# Nanobody replacements at a monooxygenase interface

The target was an antibiotic biosynthesis monooxygenase from Actinomycetota.

Target sequence: MVIIAGTIQMDPDKVADAMPAIVALMTATWAEDGCIDYVLSADPVRAGGIRIFEKWESDEALAAHMKAPHMAEFQQKAGDFGITAMSVERFDGATASKLI

Starting nanobody, numbered sequentially along the chain: AVQLQASGGGFVQPGGSLRLSCAASGFTFHLYGMGWFRQAPGKEREFVSAITNDGSSTYYADSVKGRFTISRDNSKNTVYLQMNSLRAEDTATYYCARASLFPLGFFPDPELYNVWGQGTQVTVSS

This is the structural model for those sequences.
Amino acid sequence: MVIIAGTIQMDPDKVADAMPAIVALMTATWAEDGCIDYVLSADPVRAGGIRIFEKWESDEALAAHMKAPHMAEFQQKAGDFGITAMSVERFDGATASKLI
Amino acid sequence: AVQLQASGGGFVQPGGSLRLSCAASGFTFHLYGMGWFRQAPGKEREFVSAITNDGSSTYYADSVKGRFTISRDNSKNTVYLQMNSLRAEDTATYYCARASLFPLGFFPDPELYNVWGQGTQVTVSS
Repeated sequence: MVIIAGTIQMDPDKVADAMPAIVALMTATWAEDGCIDYVLSADPVRAGGIRIFEKWESDEALAAHMKAPHMAEFQQKAGDFGITAMSVERFDGATASKLI
Repeated sequence: AVQLQASGGGFVQPGGSLRLSCAASGFTFHLYGMGWFRQAPGKEREFVSAITNDGSSTYYADSVKGRFTISRDNSKNTVYLQMNSLRAEDTATYYCARASLFPLGFFPDPELYNVWGQGTQVTVSS
């Protein structure tokens, strides 16, 4: 299982305009084979911050996601978001244990 | 205009060293991961090395691990490839490439890179 976690910082004034594209990306990604979880959320404290959290069954599923048409569409639209920083990590070999 | 200018190639004997440079312009360099690929005549373009946007992680093809070192200087908008212990099979045109906005250090697939330099020739001959 692969976990992707991180942040995007964008122009706070553009978050509302970016949200339809973010929702479209998440919705299309949820239909992909091997997508366990996929979240891009506005940070409630950090203006312009977007929190990233993804769970993928395999490296192959994640690699297929990176080539998906909805990813290409999102990356093209992301040019208008005023992104100033990105920090994203991957965690390999994760195992989940339920706490709740 | 978004551009990548690779340089530093040349002729070298086996066991020699070269340092490639790739100067970037026309985009916010520190947001993007960068990669090096190579292509010999009659072969597919193959992954050589990649580096994250902030330089915190580096990735190498098995064939070059321990011999090549990727680095970047975000103040100069430049990525480098230090090539040591060169072999005849390293002969190729070397291309620098900019990854798409999301991190790609795990994915050696050239389709995940959206800007390409013109390449610089490296020739290793005995």

All structures and binding effects described here, however plausible, were predicted rather than measured.

## CDR3 and CDR1 contacts

The first trial introduced F106→Q and E111→W into the binder's CDR3, and the predicted effect was strongly negative. F106 had rested against target D59, while E111 had grazed target K67. The variant could not be placed reliably on the target, so the cost of removing one aromatic ring could not be separated from that of adding another.

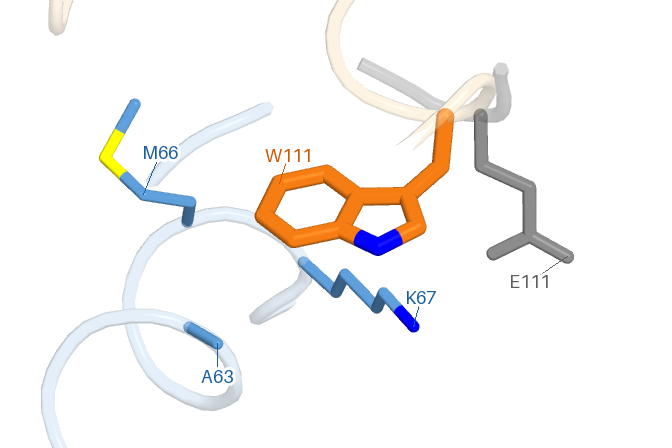
E111→W is overlaid on the parent pose near target A63, M66 and K67, with the old side chain gray, the new one orange and target residues blue. Here and below, any dashes link polar atoms that lie close in one sampled model; only those that persist from model to model count as bonds in the text.

Combining H30→F in CDR1 with F106→H gave much lower predicted affinity than the starting design. H30 had hydrogen-bonded to the backbone of target T84, which a phenylalanine side chain cannot do, and histidine made position 106 more polar. Either might have mattered, but no dependable binding pose emerged.

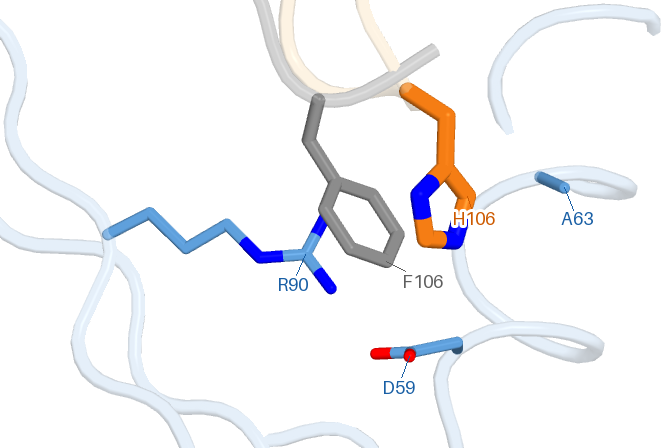
F106→H is shown with target D59, A63 and R90.

## CDR3 at the hydrophobic patch

For P103→T with L104→T, the predicted effect was positive. P103 had lain against target V88, on a strand, and L104 against target M66, on a helix. The threonines exchanged partners: T104 met V88, and T103 brushed M66. Binder L31 also gained contact with target M86, while binder S100 lost its hydrogen bond to target Q75, suggesting that the loop had settled differently. This variant became the parent sequence, the basis for further replacements.

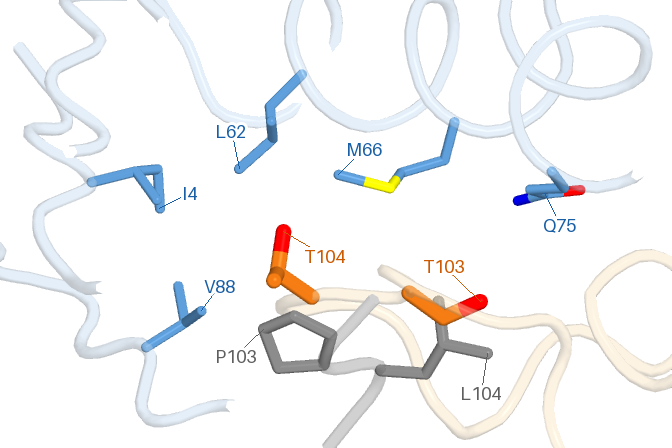
P103→T and L104→T are shown among target L62, M66, Q75 and V88.

T103→V and T104→L lowered predicted affinity. V103 made the same glancing contact as threonine, and L104 reached both target M66 and V88. However, binder L31 lost target M86, and binder F102 lost target I83. The larger leucine may have gained local packing at the expense of the fit elsewhere.

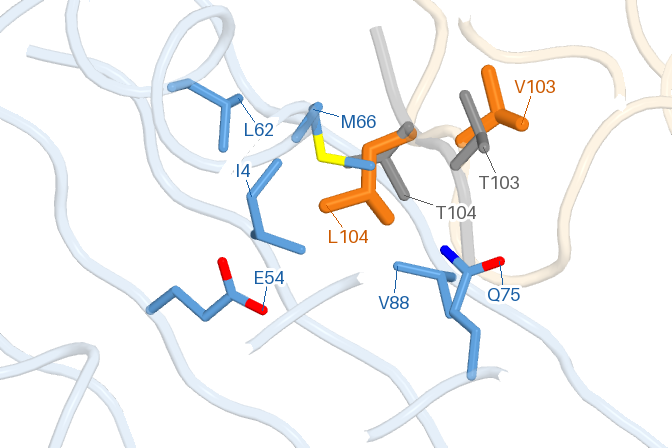
T103→V and T104→L appear beside target I4, L62, M66 and V88.

The next trial paired F102→Y with L112→M and had a large negative predicted effect. F102 had nestled among target I8, F74, Q75, A78, I83 and M86, and L112 against target M66. The variant's pose was uncertain. A hydroxyl is costly to bury in such a nonpolar pocket, although the methionine could also have contributed.

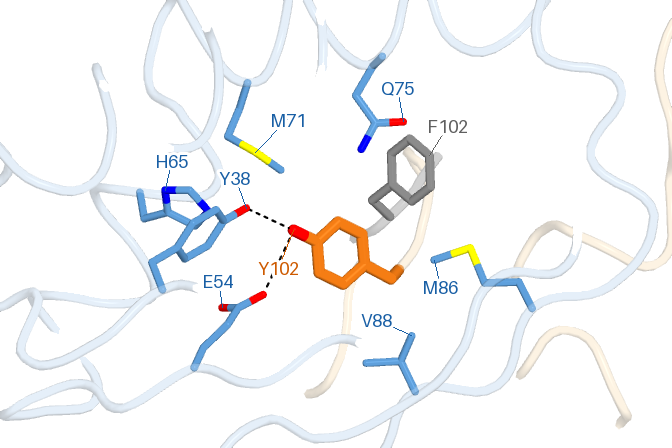
F102→Y is shown with target residues including M71, Q75, M86 and V88.

Predicted affinity was lower with T103→Y and F106→N. Y103 pressed more fully against target M66, but N106 kept none of the phenylalanine's contacts with target D59, L62 and A63, and binder L31 lost target M86. A short, polar amide was probably a poor cover for this helical surface.

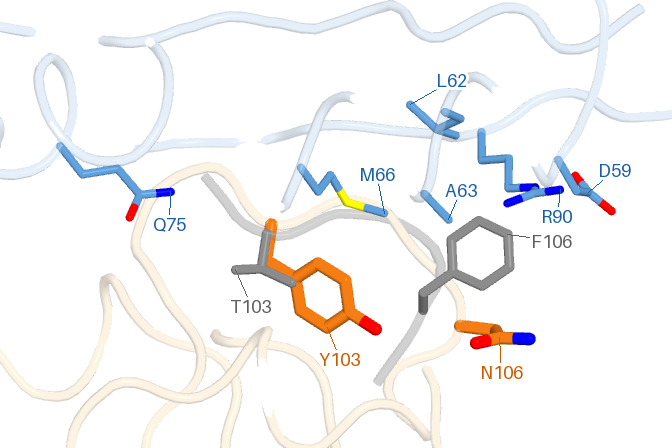
T103→Y and F106→N are drawn with target D59, L62, A63 and M66.

H30→G, together with the reversions T103→P and T104→L, produced much lower predicted affinity. The hydrogen bond to target T84 disappeared, P103 had no stable partner, and L104 met target I4 and M66 instead of V88. Binder F102 also lost target A78 and I83. As before, leucine at 104 coincided with less complete packing around F102.

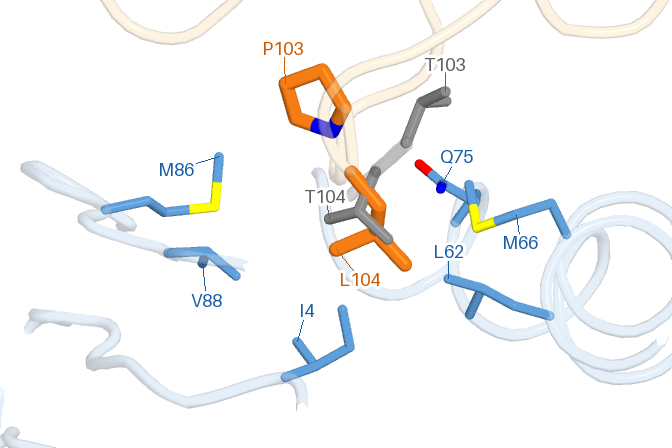
T103→P and T104→L are shown near target I4, M66 and V88.

## CDR1 and CDR2 positions beside the interface

The predicted effect of G33→A in CDR1 and T52→V in CDR2 was positive. Neither position made a lasting target contact before or after, so the contacts did not explain the gain. Better support of the loops from within the nanobody was one possibility. Both replacements entered the parent sequence.

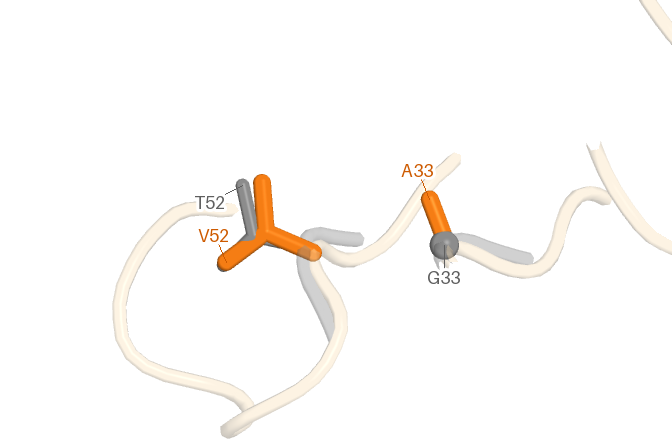
G33→A and T52→V are shown with no target residue near enough to draw.

## Polar contacts around the hydrophobic patch

With L101→W and D109→W in CDR3, predicted affinity was far lower. L101 had contacted target M86 and hydrogen-bonded through its backbone to target Q75, while D109 had formed a salt bridge with target K67. No reliable complex was obtained. Tryptophan removed the charge needed for that bridge and may have been too bulky at either site.

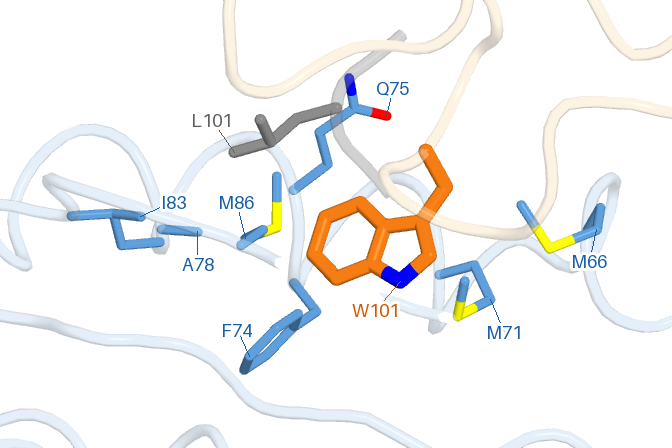
L101→W appears among target F74, Q75, A78, I83 and M86.

A trial of T28→K in CDR1, S57→T in CDR2 and P108→D in CDR3 yielded higher predicted affinity. Where T28 had lacked a steady partner, K28 hydrogen-bonded to the backbone of target I83, presumably through its longer reach. Positions 57 and 108 still made no persistent target contact, but binder E111 gained packing against target K67. The individual contributions were unresolved, and all three replacements joined the parent sequence.

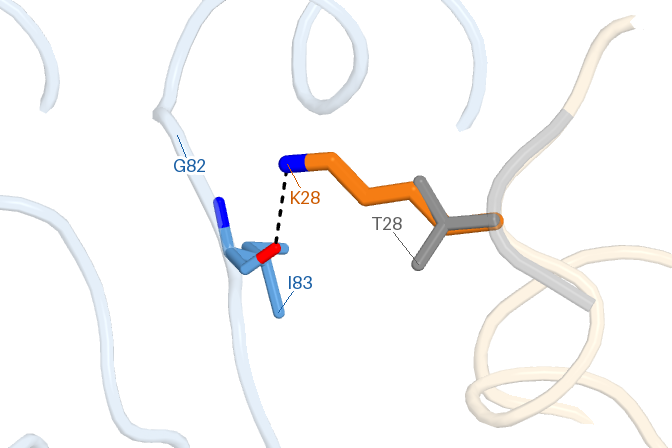
T28→K is shown beside target G82 and I83.

## CDR3 along the target helices

T103→V with T104→I left predicted affinity essentially unchanged, and the parent sequence was retained. V103 made only light contacts, as threonine had. I104 packed against target I4, M66 and V88, whereas T104 had skimmed target L62, M66 and V88. The contrast with the earlier valine and leucine pair suggested that position 104 suited a β-branched side chain, although the parent sequences differed.

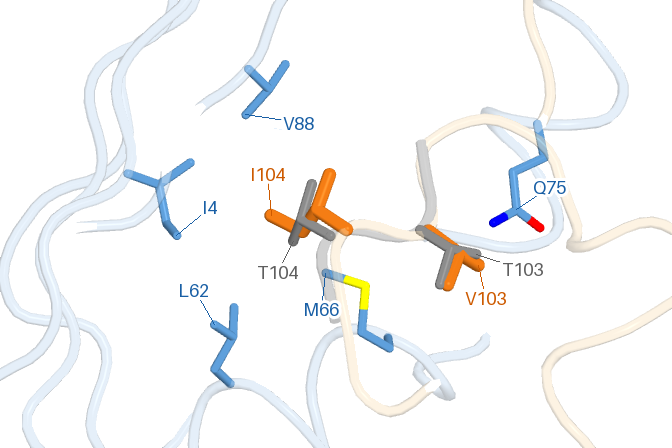
T103→V and T104→I are drawn with target I4, L62, M66, Q75 and V88.

S100→R and L101→Y had a negative predicted effect. R100 made fuller contact with target Q75 than serine had. Y101 kept the backbone hydrogen bond and extended its packing from target M86 to Q75, A78 and I83. Binder F102, however, lost its contact with Q75, so its enlarged neighbours may have competed with it for space.

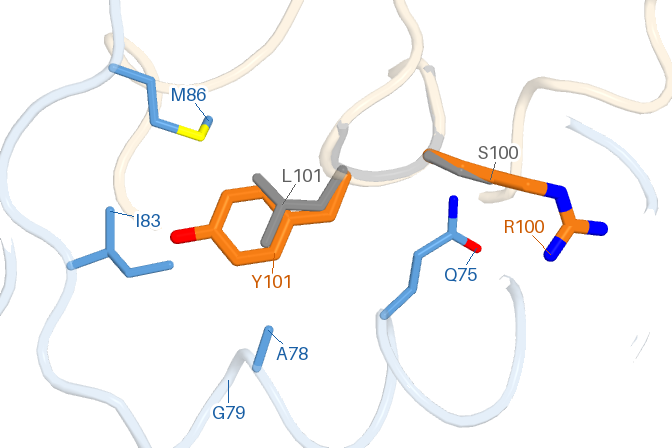
S100→R and L101→Y are shown near target Q75, A78, I83 and M86.

Replacing two aromatic residues, F102→M and F106→L, lowered predicted affinity. M102 retained target I8, F74 and M86 but lost Q75, A78 and I83. Of target D59, L62, A63 and M66, all covered by F106, L106 kept only A63. New packing by binder L101 and T103 apparently did not compensate for the missing broad, flat rings.

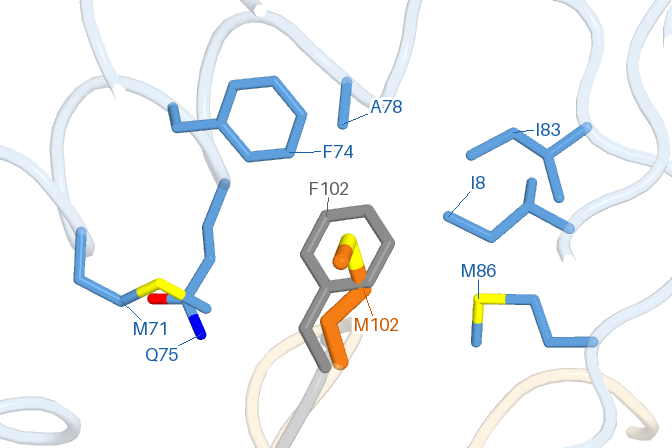
F102→M appears among target I8, F74, Q75, A78, I83 and M86.

For N53→M in CDR2 with F106→W, the predicted effect was negative. M53 lay against target M86 but gave up asparagine's hydrogen bond to that residue's backbone. W106 kept the same helical partners as phenylalanine, and binder F102 gained target M71. The lost hydrogen bond was the more visible explanation, though a cost from the larger ring could not be excluded.

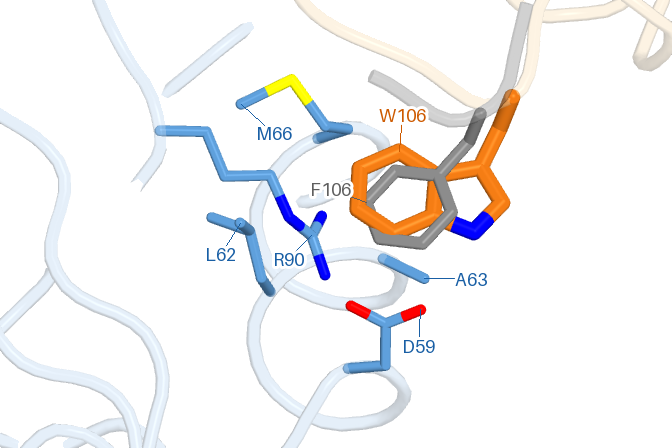
F106→W is shown against target D59, L62, A63 and M66.

F102→L combined with D109→Y gave much lower predicted affinity. Like methionine, L102 failed to reach target Q75, A78 and I83. Y109 contacted target A63 and K67, but without the salt bridge. Binder L31, L101 and T104 gained contacts, which seemed insufficient to offset an underfilled pocket and a lost charge pair.

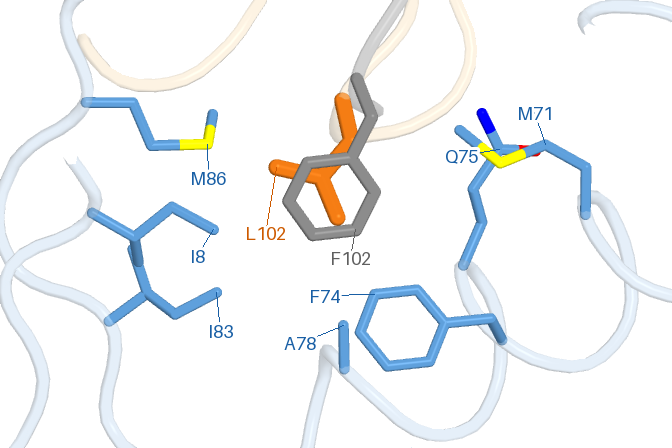
F102→L is drawn with target I8, F74, Q75, A78, I83 and M86.

## CDR1 and CDR2 along the target strand

L31→S and N53→L had a strongly negative predicted effect. L31 had packed against target I83 and A85, whereas S31 only grazed I83 and M86. L53 brushed target M86 without bonding to its backbone. Binder K28 and H30 also lost their hydrogen bonds, and binder L101 lost its packing against M86, suggesting that the contacts along this stretch depended on one another.

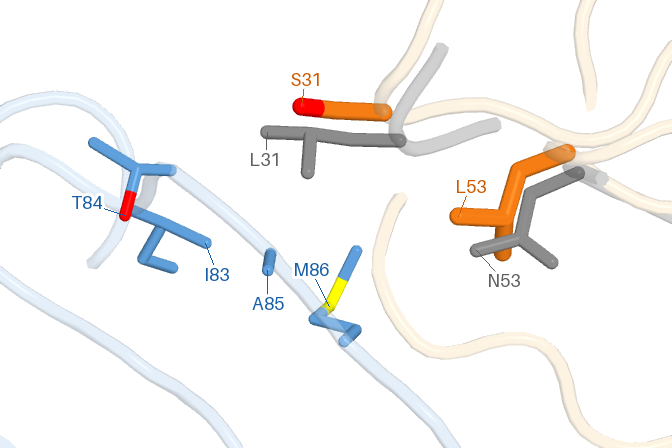
L31→S and N53→L are shown along target I83, T84, A85 and M86.

## CDR3 near target Q75 and A63

Predicted affinity was lower after S100→D and F106→L. D100 sat more firmly against target Q75 than serine had, while L106 retained target A63 and M66 but lost D59 and L62. Reduced coverage of the helix was a plausible cause, as was a new charge with no salt-bridge partner on the target.

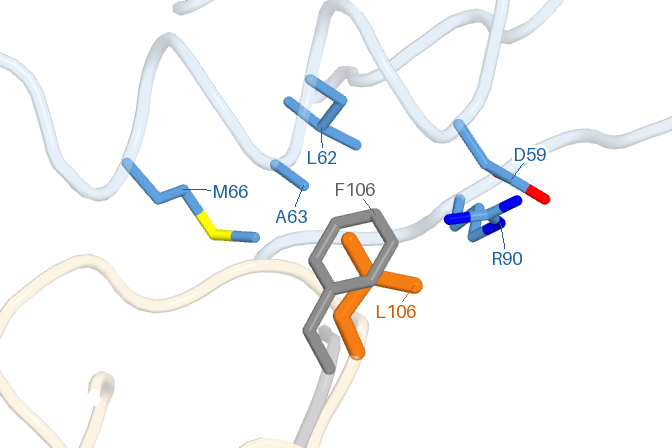
F106→L appears beside target D59, L62, A63 and M66.

## The interface as a whole

The best design carried T28→K, G33→A, T52→V, S57→T, P103→T, L104→T and P108→D. Its predicted affinity was much higher than that of the starting nanobody, and its interface was modelled with confidence.

Final sequence: AVQLQASGGGFVQPGGSLRLSCAASGFKFHLYAMGWFRQAPGKEREFVSAIVNDGSTTYYADSVKGRFTISRDNSKNTVYLQMNSLRAEDTATYYCARASLFTTGFFDDPELYNVWGQGTQVTVSS

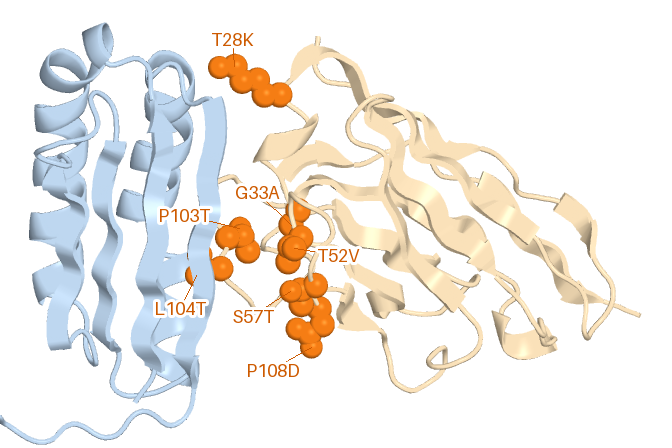
The final complex is shown with the target pale blue, the binder pale orange and side chains that differ from the start as orange spheres.

The predictions favored phenylalanine at binder position 102, filling the pocket around target I8, F74, I83 and M86, and at 106, covering the helix from target D59 to M66. They also favored hydrogen-bonding side chains at binder K28, H30 and N53, facing the backbone of target I83, T84 and M86, with nonpolar binder L31 and L101 alongside. Acidic binder D109 and E111 paired with target K67, and binder L112 packed against target M66 and K67. Binder positions 103 and 104 suited threonines, with a valine and isoleucine pair doing about as well.

Because replacements were always made in combination, these preferences remained inferences. The predictions disfavored variants that replaced either phenylalanine, enlarged L101, restored leucine at 104, or exchanged a hydrogen bond to the target backbone or the D109 salt bridge for nonpolar bulk. Extra contacts brought no predicted gain when those anchors were weakened.